Client: The site on large ribosomal subunit protein uL24 mixes exposed hydrophobic side chains with charges and backbone groups that need hydrogen-bond partners. How can a nanobody satisfy them together?

Target: MNKIKVKDEVILIAGKDKGSIGTVTKITNNKVVVEGLNIAKKHVKPNPNAGVTGGIIDTEMPVAISNVAIYNAKTKKADRVGMRSDKEGNKERFFKSNGDSIV

Starting nanobody: QVQLQESGGGLVQAGGSLRLSCTASGRLDGIAVMGWFRQAPGKDREFVAAINLRNGKTDNAGSVKGRFTISRDNAKNTVYLQMNSLKPEDTAVYYCAASPSTRLSDEEYYDYWGQGTQVTVSS

Backbone model:
Amino acid sequence: MNKIKVKDEVILIAGKDKGSIGTVTKITNNKVVVEGLNIAKKHVKPNPNAGVTGGIIDTEMPVAISNVAIYNAKTKKADRVGMRSDKEGNKERFFKSNGDSIV
Amino acid sequence: QVQLQESGGGLVQAGGSLRLSCTASGRLDGIAVMGWFRQAPGKDREFVAAINLRNGKTDNAGSVKGRFTISRDNAKNTVYLQMNSLKPEDTAVYYCAASPSTRLSDEEYYDYWGQGTQVTVSS
Repeated sequence: MNKIKVKDEVILIAGKDKGSIGTVTKITNNKVVVEGLNIAKKHVKPNPNAGVTGGIIDTEMPVAISNVAIYNAKTKKADRVGMRSDKEGNKERFFKSNGDSIV
Repeated sequence: QVQLQESGGGLVQAGGSLRLSCTASGRLDGIAVMGWFRQAPGKDREFVAAINLRNGKTDNAGSVKGRFTISRDNAKNTVYLQMNSLKPEDTAVYYCAASPSTRLSDEEYYDYWGQGTQVTVSS
């Protein structure tokens, strides 16, 4: 079961943006893309048929999932994901530090 | 650990322009956003504008949209607020703020605050 999911709020724990907080927009191949973080300049060729203007564009680059942690906005700290069953038997994620559900 | 120093406030006539600067110093690791809030006498502090320091994305409050422009100079750890077409209603103390979060307008995510600079717009 994947513990970090799209739309989770995460904090970067390593790399150039260590300590910054953002929302996960994509997860692939043990990497995550976080909105507004890990920005690199990329030379993109114009493609009018696909609506791509081209030029040097700021691009959100993937970060290894081991370099992010779930962010608990109530405690304002990195946290860990726990798994539990709700009263209906469905699995749910929770913040290990305070037991709040991760939606 | 982050210090913010505002400058550029003052007295200006209605219709005029003013440019605020805010320079950050200290431990800037993890700071993703800088922005401006303001507080007029007798009112709650309100969001004005903010910029993501990584990609330059900005947001402005509706009340200042089209008149105020936020920009950055990352080499100087400085953001600027260009205020055009100033109105008496813009009179307030303007606070620079910094956030580790890429959320631009949420005051709760701003951990560091300057002491503020007075802007007064006379009619």

Consultant: Initially, CDR3 pairs with the backbone of target I21, CDR2 reaches target D17, E35, G36 and I39, and CDR1 meets target S20. Numbering is sequential along each chain, with no antibody scheme. All structures and binding effects here are predictions, and experiments might disagree.

Client: What does Y109L do to binding?

Consultant: Improvement, as predicted. The CDR3 tyrosine rests against target E9, whereas leucine makes no lasting contact, so the contacts don't explain the gain. This mutant becomes the current lead.

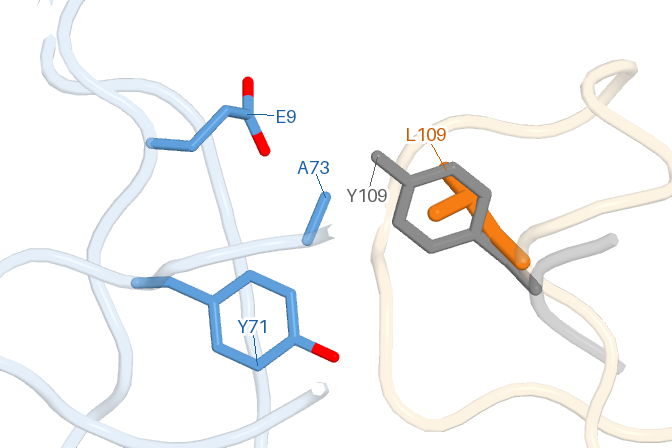
Y109L near target E9, Y71 and A73, with the old side chain gray, the new orange and target residues blue. Here and below, any dashes link polar atoms that lie close in one sampled model; a bond that most other predictions lack is treated as absent in the text.

Client: How does G30L with T102I alter recognition?

Consultant: Predicted recognition worsens sharply. In CDR1, the G30 backbone hydrogen-bonds to target S20. In CDR3, T102 bonds to the backbones of target I21 and E35 while nestling against G36 and L37. The mutant cannot be placed reliably, and neither replacement can be blamed alone.

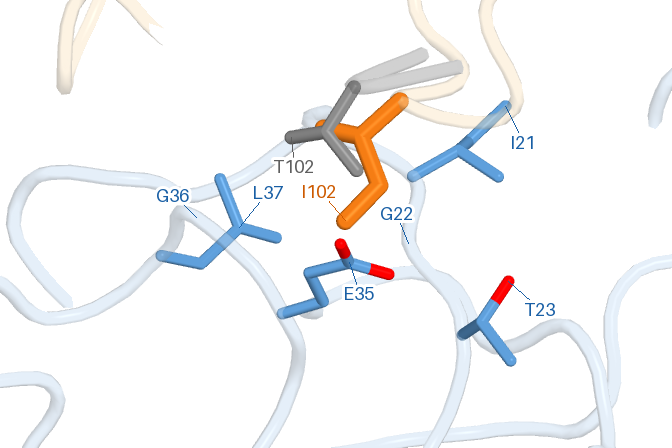
T102I among target I21, E35, G36 and L37.

Client: Would N55L give a firmer hold?

Consultant: No, a weaker one is expected. Both side chains at this CDR2 position lean on target I39, so the contacts leave the decline unexplained.

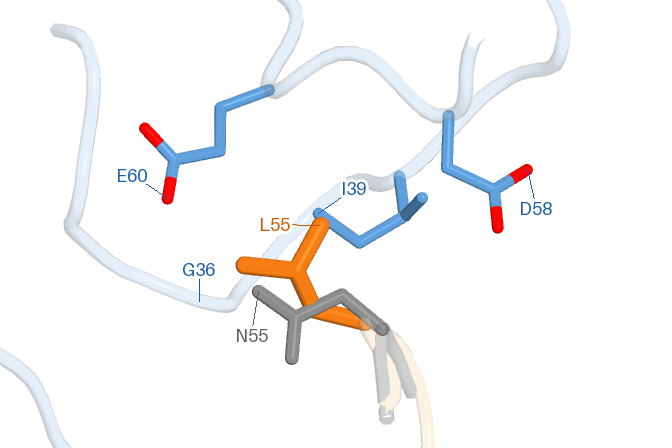
N55L near target G36, I39 and D58.

Client: With R54E, is binding tightened or loosened?

Consultant: Greatly loosened, by the look of the prediction. R54 in CDR2 forms a salt bridge with target D17, hydrogen-bonds to S20 and touches I39. Glutamate probably repels that aspartate, though no dependable bound structure emerges.

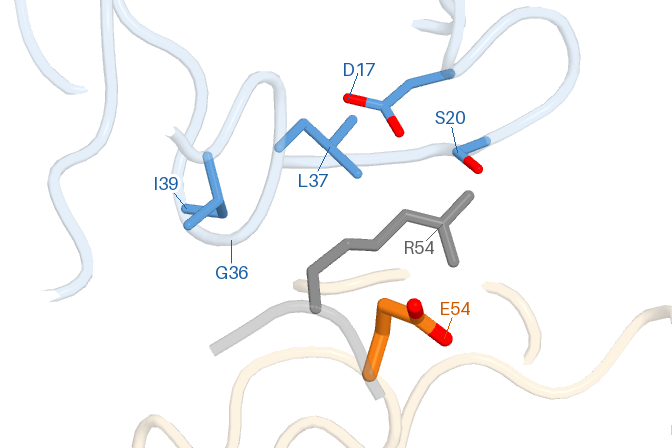
R54E beside target D17, S20 and I39.

Client: Should I prioritize A32D?

Consultant: No, predicted binding falls steeply. A32 in CDR1 only grazes target S20 and L37. The mutant's placement is uncertain, but a charge beside that leucine may be costly.

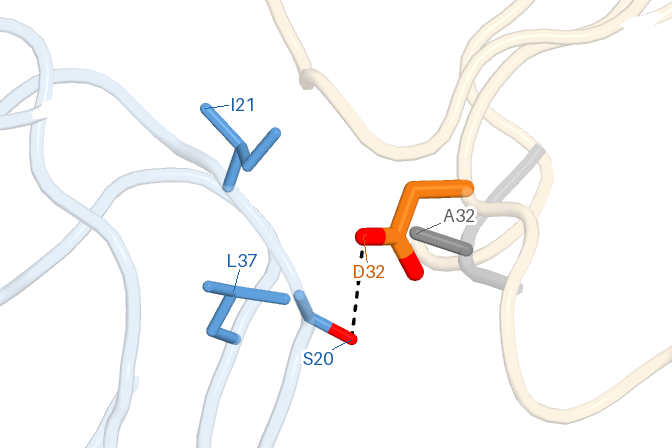
A32D near target S20, I21 and L37.

Client: How would you sum up A32L with T102I?

Consultant: A large predicted decline. The pair enlarges the binder's alanine near target L37 and removes its threonine hydroxyl near target E35. Crowding or lost hydrogen bonding could be responsible, but there is no trustworthy complex to inspect.

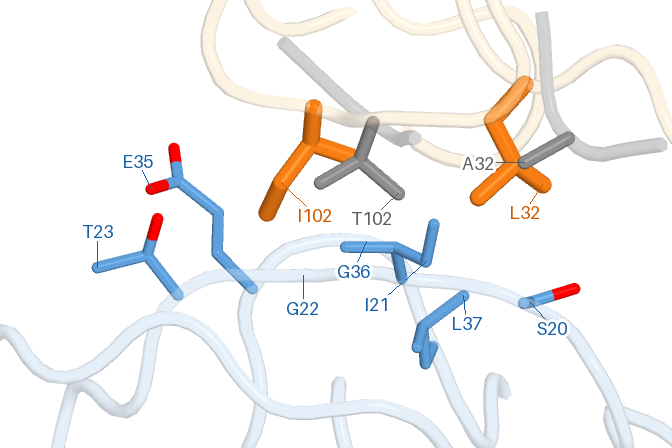
A32L and T102I around target S20, I21, E35 and L37.

Client: What does S101M do to recognition?

Consultant: Computed recognition becomes much worse. The small CDR3 serine lies against target I21, and with methionine no convincing arrangement appears. Space may be limited here.

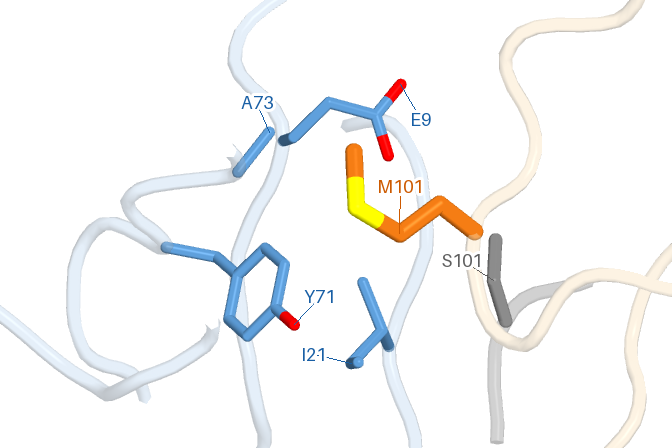
S101M near target E9, I21 and Y71.

Client: With R54K and P100R, would the binder hold more firmly?

Consultant: Yes, more firmly in the prediction, and both enter the current lead. K54 keeps the salt bridge to target D17 and rests against D17 and L37, giving up S20 and I39. In CDR3, R100 preserves proline's contacts with target I21 and adds hydrogen bonds to target Y71 and the K76 backbone. Arginine's reach plausibly helps, but the credit cannot be divided.

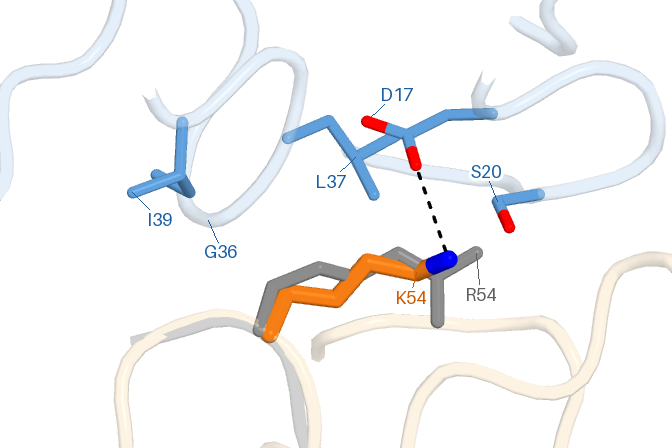
R54K beside target D17, S20 and L37.

Client: Do G30R and K54Y tighten or loosen binding?

Consultant: They loosen it greatly, as modelled. Tyrosine cannot keep lysine's salt bridge to target D17, and arginine may disturb the backbone that meets target S20. Both explanations are tentative without a reliable structure.

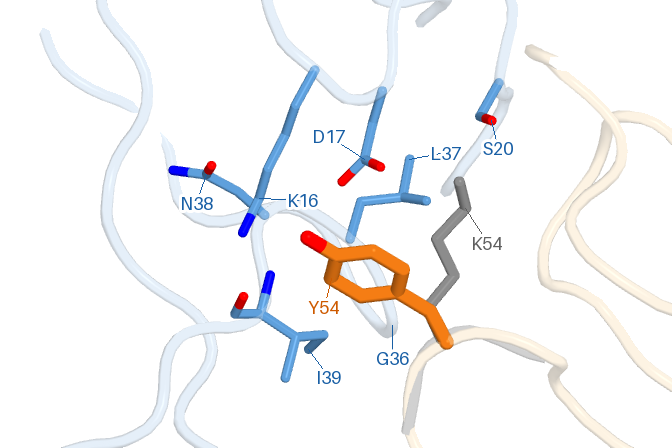
K54Y laid onto the earlier design's pose, near target D17, S20 and L37.

Client: Does N55T with D111E deserve priority?

Consultant: No, expected binding falls. T55 keeps target I39 and adds G36, but E111 in CDR3 merely brushes target Y71 and K76, losing aspartate's salt bridge to the latter. Binder N52 also loses its hydrogen bond to the target G36 backbone. These losses may outweigh the extra packing.

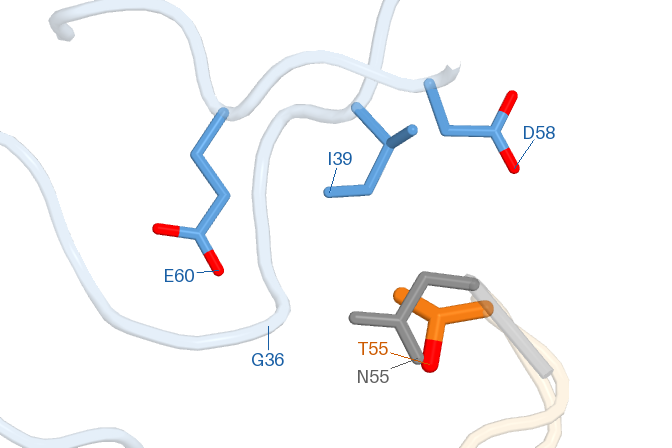
N55T near target G36, I39 and D58.

Client: Briefly, what follows from K54R with T102I?

Consultant: A steep predicted decline, with no credible docking. Arginine at binder position 54 pairs with target D17 in earlier designs, as lysine does now, so suspicion falls on isoleucine near the target E35 backbone. That remains an inference, since T102I is not isolated.

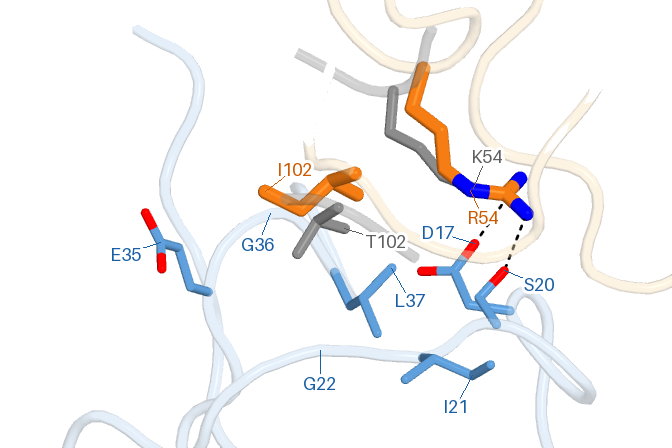
K54R and T102I around target D17, I21, E35 and L37.

Client: How does R103K affect recognition?

Consultant: Predicted recognition is about unchanged. In the current lead, this CDR3 arginine only skims target E9 and T23. Lysine forms a salt bridge with that glutamate without evident benefit, so R103 stays.

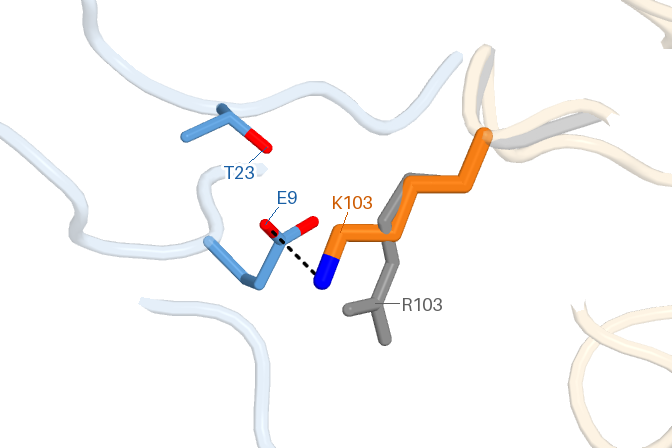
R103K beside target E9 and T23.

Client: Would V33A with L109R strengthen the hold?

Consultant: Yes, a firmer hold is predicted, and both join the current lead. Neither residue at CDR1 position 33 steadily touches the target. Unlike leucine, R109 lies against target E9 and forms a salt bridge with it. Charge pairing is a plausible cause, though A33 could contribute indirectly.

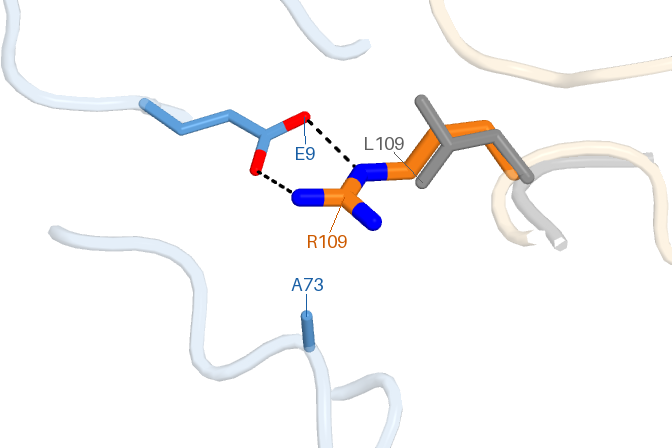
L109R near target E9 and A73.

Client: Is binding tighter or looser with K54Y and S101W?

Consultant: Far looser, the prediction suggests. Y54 keeps lysine's packing and hydrogen-bonds to target S20, but loses the D17 salt bridge. W101 spreads beyond target I21 onto E9 and Y71. Meanwhile, binder R100 loses its bond to target K76, and binder R109 its packing against target E9. The added bulk may displace useful interactions.

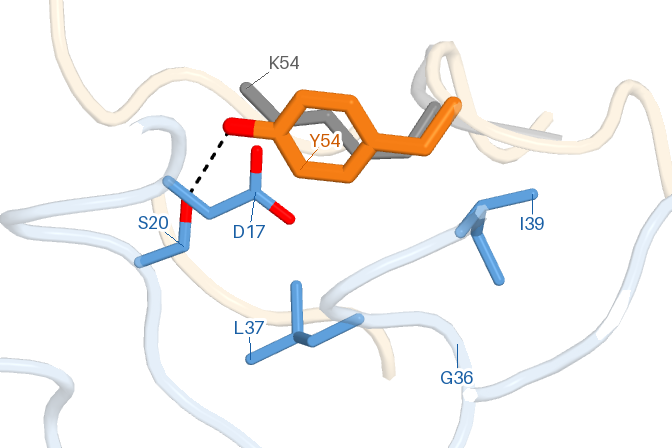
K54Y beside target D17, S20 and L37.

Client: Should S101I be high on my list?

Consultant: No, computed binding drops sharply. Isoleucine might seem a better partner than serine for target I21, yet the mutant finds no reliable placement. Crowding would fit all three larger replacements here.

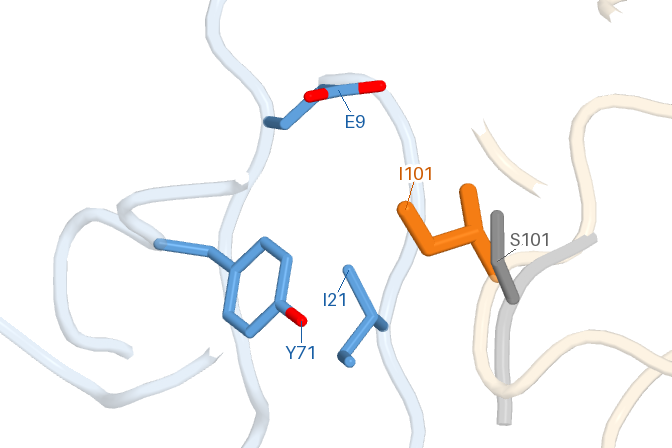
S101I near target E9, I21 and Y71.

Client: What is the short verdict on N52Y with T102N?

Consultant: A large decline, as modelled. Y52 trades a hydrogen bond to the target G36 backbone for one to E35's, lying against both. N102 bonds to target T23 and E35 but loses threonine's backbone links and packing. Binder K54, N55 and S101 also lose packing, suggesting a shifted interface.

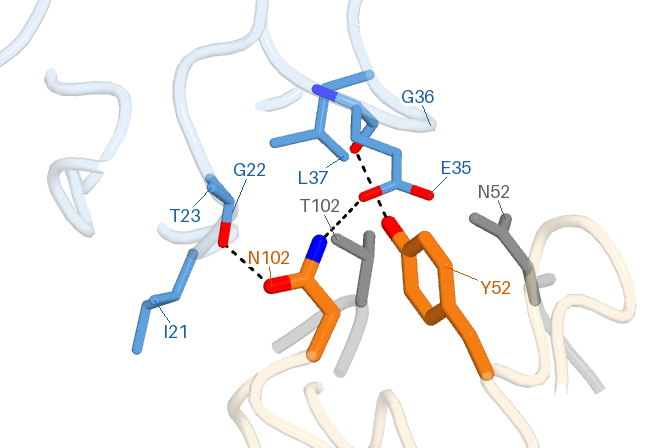
N52Y and T102N around target I21, T23, E35 and G36.

Client: How does T102N alone change recognition?

Consultant: Predicted recognition worsens greatly. Asparagine keeps the bonds to the target I21 and E35 backbones but no longer sits against G36 and L37, and binder N52 loses its bond to target G36. Hydrogen bonding alone seems insufficient; threonine's compact shape and methyl group probably matter too.

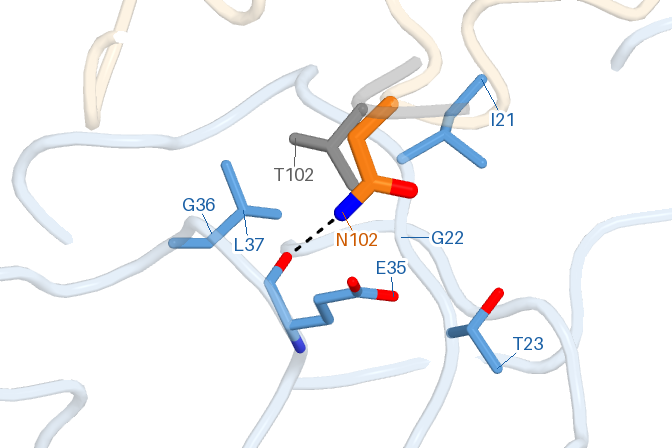
T102N among target I21, E35, G36 and L37.

Client: Which design comes out best overall?

Consultant: The one carrying V33A, R54K, P100R and Y109R, the last reached through leucine. It is predicted to bind far better than the start, with a confidently modelled interface.

Final nanobody: QVQLQESGGGLVQAGGSLRLSCTASGRLDGIAAMGWFRQAPGKDREFVAAINLKNGKTDNAGSVKGRFTISRDNAKNTVYLQMNSLKPEDTAVYYCAASRSTRLSDEERYDYWGQGTQVTVSS

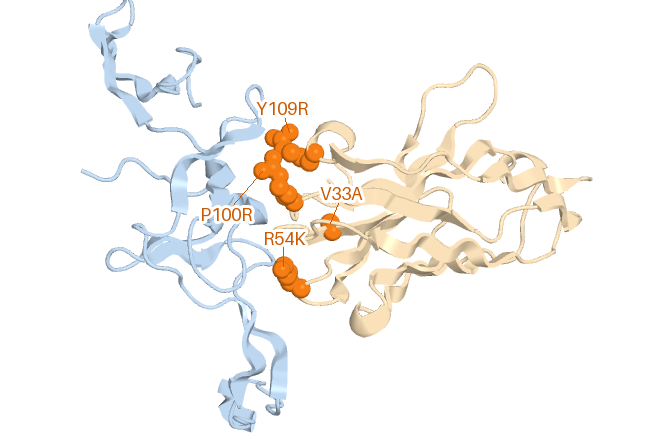
The final complex, with the target pale blue, the binder pale orange and side chains that differ from the start as orange spheres.

Client: So what does this target want from a binder?

Consultant: The predictions favor a compact centre flanked by complementary charges. Binder positions 100 and 102 pair with the target I21 backbone, with a small serine between them and threonine at 102 supplying both hydrogen bonding and packing. Around that centre, they favor binder K54 facing target D17, R103 and R109 facing target E9, D111 facing target K76, and R100 reaching target Y71 and K76, although several of these preferences rest on paired replacements. Binder G30, N52 and N55 complete the interface at target S20, G36 and I39.

On the binder, they disfavor bulk at 101, replacing T102, glutamate at 54, aspartate at 32 and leucine at 55. Tyrosine at 54 is also suspect, though it appears only in pairs. New contacts seem a poor trade when they cost existing backbone bonds or salt bridges.